Target, a winged helix-turn-helix domain-containing protein from Halegenticoccus: MTRKWDPNGVFDVLADPHVRRILVETRAKRRSVKDLSRICDGSESSIYRRVGVMATHGLLREETKVDREGHHYSVYEPNFETIEVRLNANQLLVTLRQADGSSSTFAEGPESIGGEL

Starting binder, a 69-residue minibinder: RRIIYRALENGIFIEMTEEGPDDLTLIIDLSDRAPDFSDPLVSFPEADSFDYLFRLFRRRLRRRRRRRQ

Predicted complex (target, then binder):
């Protein structure tokens, strides 16, 4: 099952001020959960949970790095420059725009929001 | 077209507009360039402002699902 877009879930995630702080801090520089825990004054477990949810909704992308001791760890950065959420009479559209000008649009509906066929 | 909310919060530009009775658009912009607006609207209380926008958008989504009744 591929990752699905859920416009309602994106709203729930973005309503969390800690999530918005993570977006600001990871935009400035790719950051690990440890970095974010220190910067955001939150526990590593709470930060880890939030970045996981954000990545599930496509708001962050993950990169694996290796420290000097050979241990793998993840760093995160925003997976968009702009989000546009448009509600019209017939559908909910979510458009993610990247800095390079590419974009992805996702429409809400039972079939269009990632339902299995 | 009516701007319902516009703010720059910690480098994040947020704008919600009502473009018609059934048209609502929310923009969230993380670009490095600050949006070039000369006079941003006074932001509402932080949590209340997002709660208001979130509630407004979800209410419109629910009305859309019930419009056939």
């Amino acid at each position: 099952m591929t990752r699905k877009w859920d416009p309602n879930g994106v709203f729930d995630v973005l309503a969390d001020p800690h999530v918005r702080r993570i977006l600001v801090e990871t935009r400035a520089k790719r950051r690990s959960v440890k970095d974010l825990s220190r910067i955001c004054d939150g526990s590593e477990s709470s930060i880890y949970r939030r970045v996981g949810v954000m990545a599930t909704h496509g708001l962050l992308r993950e990169e694996t790095k290796v420290d000097r001791e050979g241990h793998h760890y993840s760093v995160y950065e925003p997976n968009f420059e702009t989000i546009e959420v448009r509600l019209n009479a017939n559908q909910l559209l979510v458009t993610l725009r990247q800095a390079d000008g590419s974009s992805s649009t996702f429409a809400e509906g039972p079939e269009s929001i990632g339902g299995e066929l | 077209r009516r701007i319902i909310y516009r703010a720059l919060e910690n480098g994040i530009f947020i704008e919600m507009t009502e473009e018609g009775p059934d048209d609502l658009t929310l923009i969230i912009d993380l670009s490095d360039r600050a949006p070039d607006f000369s006079d941003p609207l006074v932001s509402f209380p932080e949590a209340d402002s997002f709660d208001y926008l979130f509630r407004l958008f979800r209410r419109r989504l629910r009305r859309r699902r019930r419009r056939r009744q």

The site combines a target strand, E81 to N88, with a helical face carrying F11, D12, L14, A15, R20, V24 and R27. The binder's third strand pairs with that strand through backbone hydrogen bonds from L24, L26, I28 and L30, while the binder's helix lays F54, F57 and L61 against target F11 and L87.

All structures and binding effects here are computed, not measured. Each design mutates the reference, the best binder so far. Residues below are the binder's unless marked as the target's.

Design 1, D22N/L24Y/I27V/D29G, probably makes no real difference to predicted affinity. Y24 keeps the backbone bond to target L87. G29 removes a like charge beside target E81, but the loop residues N22 and L30 lose their bonds to target A89 and R27, so the effects may cancel. The start remains the reference.

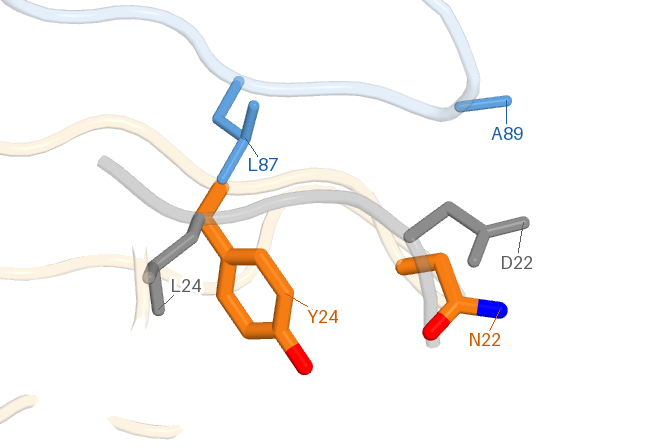
L24Y and D22N near target L87 and A89, with old side chains gray, new ones orange and target residues blue. These views use one predicted model apiece and draw its polar contacts as dashes; only those that persist from model to model count as bonds in the text.

After D23Y/L26N/D32Q/F54W, design 2 is predicted to show a large loss in affinity, with no reliable bound structure. D23 formed a salt bridge with target R86, and L26 and F54 packed against target F11. A polar asparagine and a bulky tryptophan may suit that hydrophobic patch poorly, though neither is tested alone.

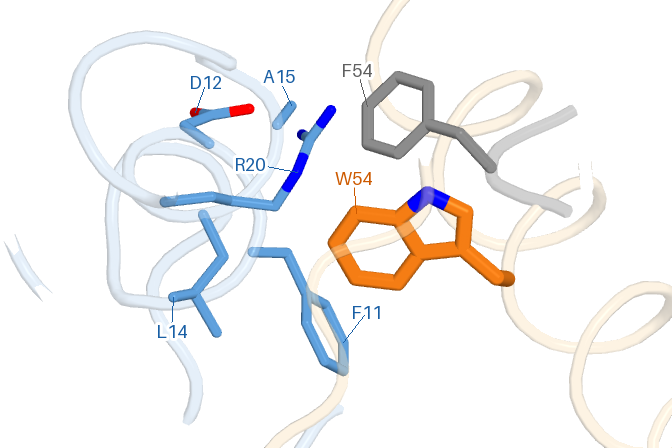
F54W with target F11, D12, L14, A15 and R20.

Adding I28L/S31D in design 3 should leave predicted binding unchanged. Leucine, like isoleucine, rests against target L14 and keeps the strand pairing with target I83. Loop residue 31, now acidic, largely loses contact with target E81.

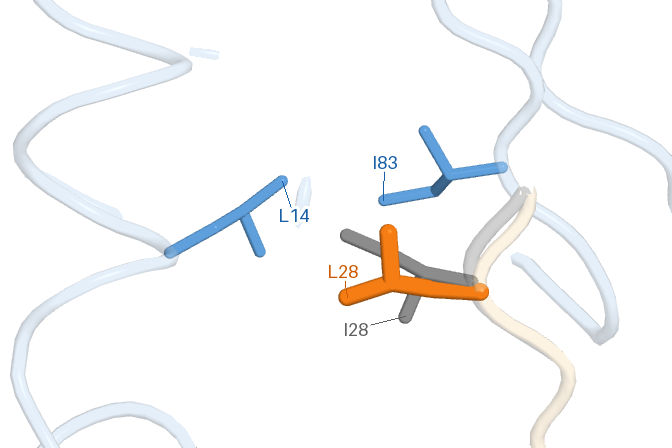
I28L with target L14 and I83.

The E19W/D23I variant, design 4, is expected to bind about as well as the reference. Both strand residues give up salt bridges to target R86 and gain little in return, suggesting that pairing with this arginine is dispensable.

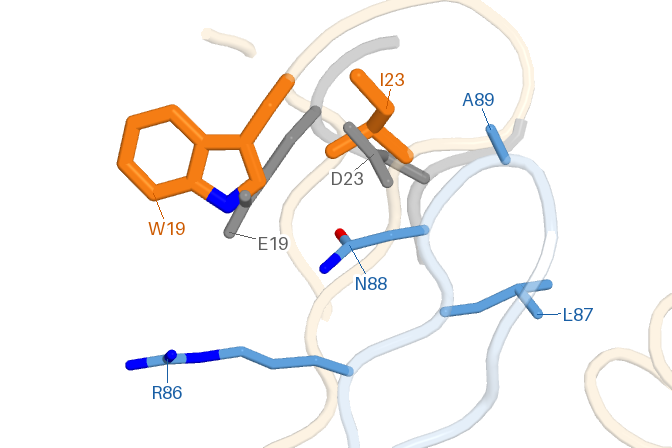
D23I and E19W near target R86, L87, N88 and A89.

For design 5, D22E/R67Q, the prediction is probably no real change in affinity. The loop's backbone bond to target A89 goes, as does the D23 salt bridge to target R86. Helix position 67 has no lasting contact either way.

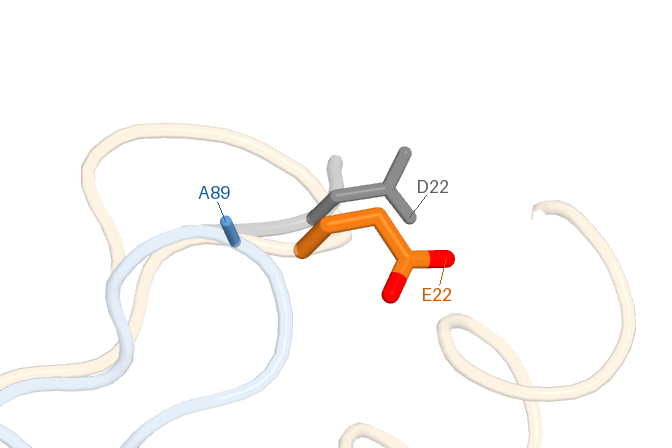
D22E beside target A89.

After F54M/R67Y, design 6 is predicted to match the reference in affinity. Methionine keeps the contact with target F11 and reaches target A15, so a flexible hydrophobic chain seems able to replace the ring. Y67 stays clear of the target.

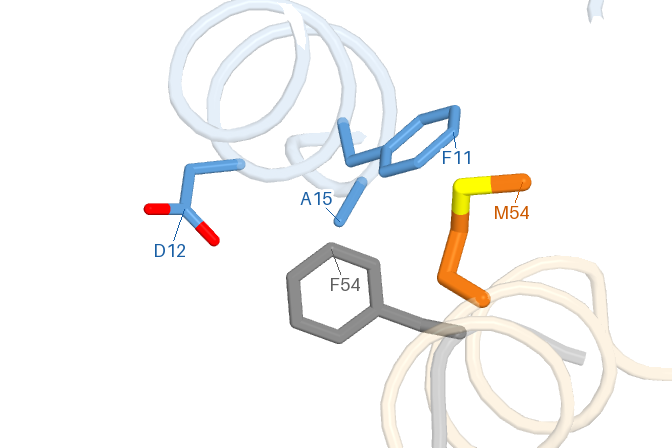
F54M with target F11, D12 and A15.

Adding I28L/R64W in design 7 should make predicted binding tighter. Late in the helix, R64 lay against target L87, A89 and N90. Tryptophan covers target L87, Q91, L92 and E108 and hydrogen-bonds to the target N88 backbone, plausibly burying more nonpolar surface. L28 adds target F80, and E9 pairs with target R20. I28L also appeared in an earlier tie, but neither mutation is isolated. This becomes the reference.

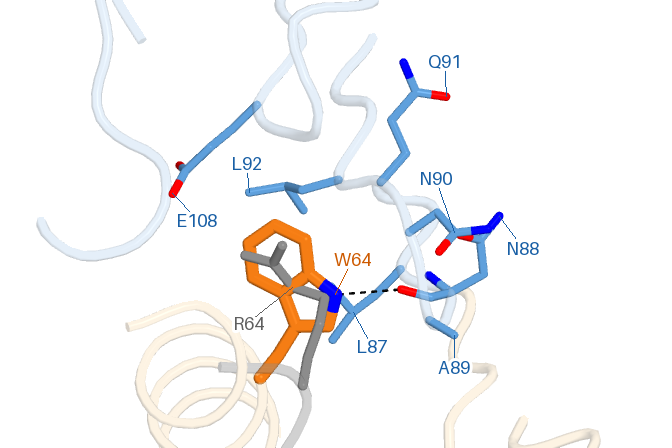
R64W among target L87, N88, A89, N90, Q91, L92 and E108.

The L24I/L28P/S31E/R65Q variant, design 8, is expected to bind far less tightly than the reference, and no dependable complex emerges. Proline lacks the amide hydrogen used in strand pairing, so it may break the link between position 28 and target I83. Q65 also removes the charge that paired with target D6 and E108.

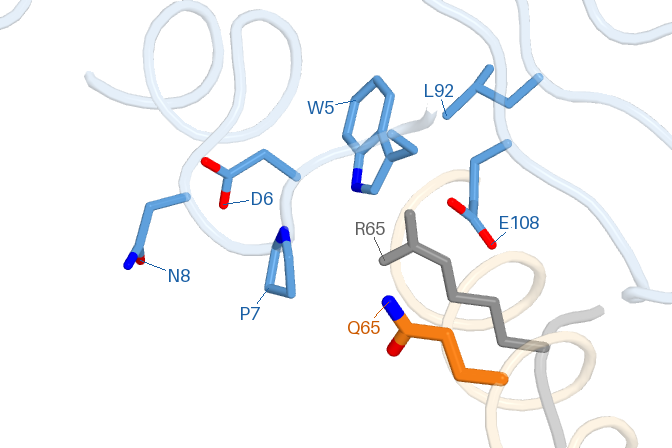
R65Q near target W5, D6, P7, N8, L92 and E108.

For design 9, I14V/D23E/L24A/I27V, the prediction is probably a gain in affinity. A24 keeps the backbone bond to target L87, while E23 and V27 turn glancing contacts into packing on target N88 and E84. V14 stays off the interface. L61 now reaches target F11 and L92, so smaller side chains may let strand and helix settle closer. All four mutations carry forward.

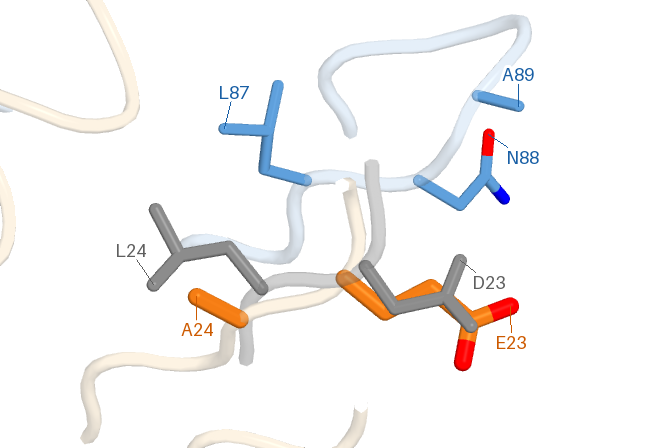
L24A and D23E beside target L87, N88 and A89.

After F57Q/R65L, design 10 is predicted to lose much of the reference's affinity. F57 packed against target F11 and V85, whereas glutamine keeps only target F11 and puts a polar group in a hydrophobic spot. L65 drops a salt bridge to target D12. Either helix mutation could be responsible.

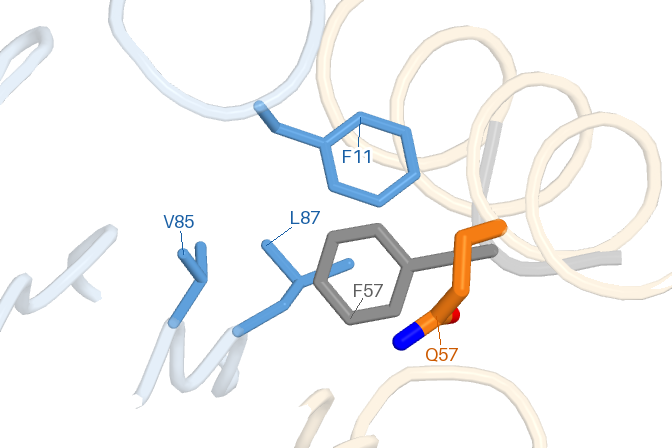
F57Q with target F11, V85 and L87.

Adding D22N/L28F/F54L/R67I in design 11 should make no real difference to predicted binding. F28 keeps the strand pairing while shifting its side chain from target F80 and I83 to target L14. L54 covers less than phenylalanine but retains target F11 and A15, and I67 gives up a bond to target A89. Positions 28 and 54 seem to accept some hydrophobic substitutions.

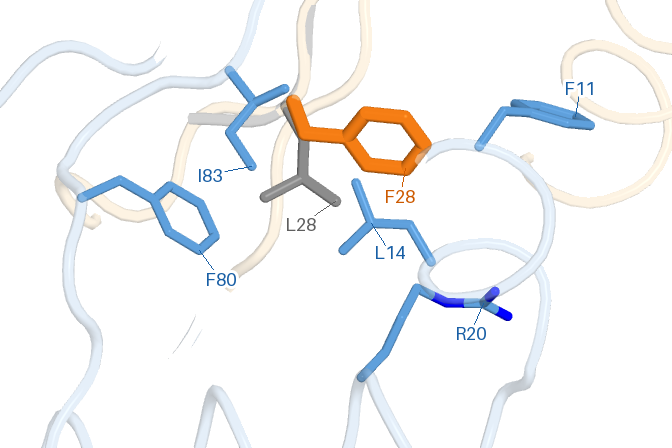
L28F among target F11, L14, R20, F80 and I83.

The L30H/W64Y variant, design 12, is expected to bind less tightly than the reference. H30 keeps the contacts with target P78 and F80 and adds a hydrogen bond, but is more polar than leucine. Y64 retains target L87 and L92 while losing target G109, P110 and the bond to target N88. The contacts do not settle which matters.

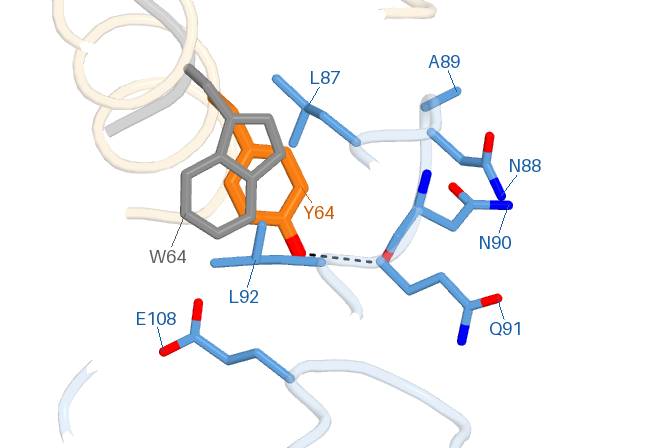
W64Y among target L87, N88, A89, N90, Q91, L92 and E108.

For design 13, D29P/R58F, the prediction is probably a large loss in affinity. P29 loses packing on target T82 and may distort the pairing strand, where glycine was tolerated. F58 still touches target F11 but removes a positive charge near target D12, whose salt bridge to R65 also disappears.

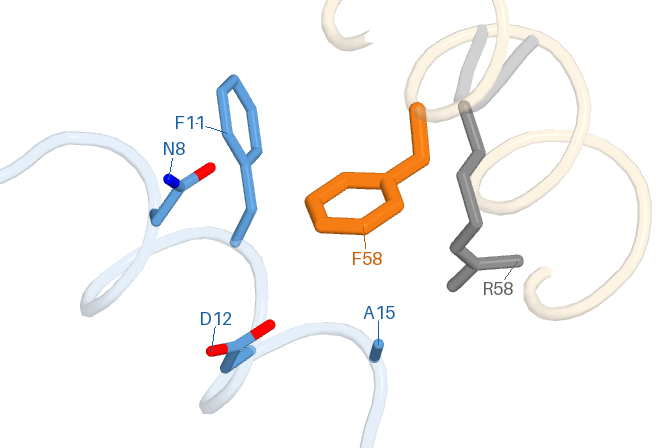
R58F near target N8, F11, D12 and A15.

After F50Q/F54N, design 14 is predicted to fall below the reference in affinity. Q50 moves from target R20 to target P17. N54 hydrogen-bonds to target A15 and R20 but leaves target F11 and L14. The new bonds apparently do not repay the helix's lost hydrophobic packing.

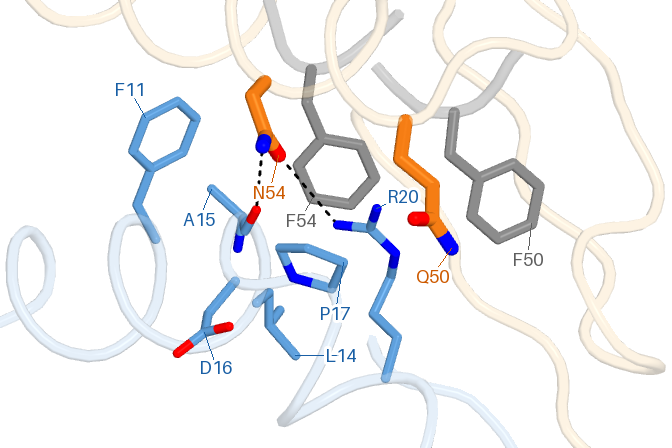
F54N and F50Q with target F11, L14, A15, D16, P17 and R20.

Adding F50V/R60T in design 15 should tighten predicted binding. Valine rests against target R20 as phenylalanine did, and T60, like arginine, only grazes target L87. Some packing on target F80 and L92 is lost, so the contacts do not explain the gain. Both mutations join the reference.

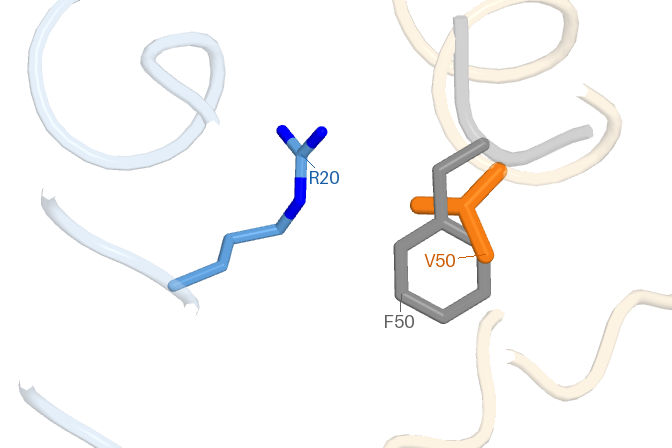
F50V beside target R20.

The G11I/L26K/L28I/R68A variant, design 16, is expected to bind far more weakly than the reference, with no convincing placement on the target. G11 bonded to target R27 through its backbone, and isoleucine may not fit that loop. K26 likely brings a charge into the hydrophobic seam at target V85, and A68 removes the side chain that reached target A89, N90 and P110. I28 simply restores the starting residue.

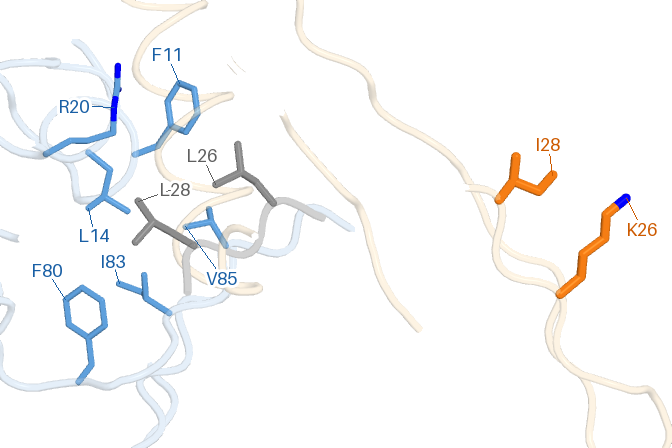
L28I and L26K laid onto the reference's pose, with target F11, L14, R20, F80, I83 and V85.

For design 17, E23S/D29E/F54Y/R58F, the prediction is probably a large drop in affinity. S23 largely leaves target N88, E29 keeps the like charge beside target E81, and Y54 loses target R20. F58 forfeits the salt bridge to target D12. Both designs containing R58F fare badly, which makes it a suspect, though it is never tested alone.

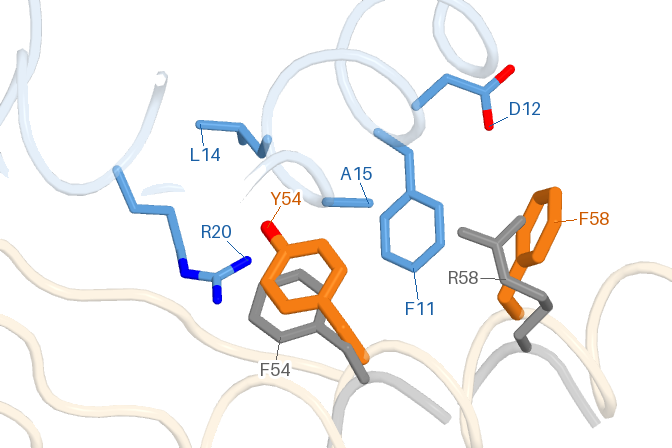
F54Y and R58F with target F11, D12, L14, A15 and R20.

The best binder is design 15, which carries I14V/D23E/L24A/I27V/I28L/F50V/R60T/R64W. It is predicted to bind far better than the start, with a confidently modelled interface.

Final binder: RRIIYRALENGIFVEMTEEGPDEATLVLDLSDRAPDFSDPLVSFPEADSVDYLFRLFRRTLRRWRRRRQ

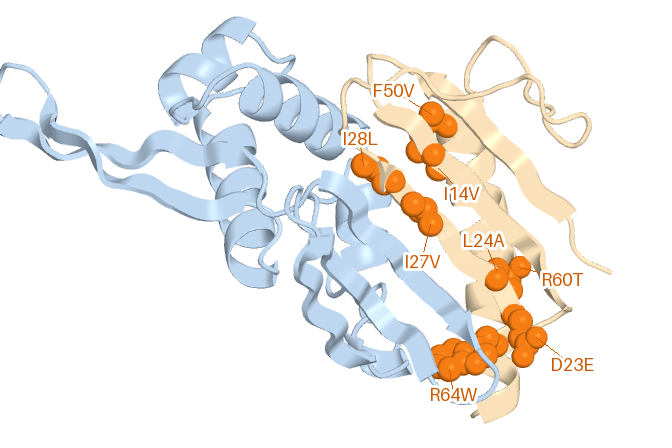
The final complex, with the target pale blue, the binder pale orange and side chains that differ from the start as orange spheres.

The predictions favor an unbroken strand whose positions 24, 26, 28 and 30 pair with target L87, V85, I83 and E81. Alanine suffices at 24, while hydrophobic side chains suit 26, 28 and 30. Along the helix they favor hydrophobic cover for target F11, V85 and L87: phenylalanine, leucine or methionine at 54, phenylalanine at 57 and leucine at 61. The best design also has tryptophan at 64 against target L87 and Q91, valine at 50 against target R20, arginine at 58 paired with target D12, and glycine at 11 bonded to target R27. Salt bridges to target R86 appear optional.

Although these come from combined mutations, the predictions argue against proline in the pairing strand, polar or charged residues at 26, 30, 54 and 57, larger rings at 54, and replacing the arginines at 58 and 65 near the target's acidic residues.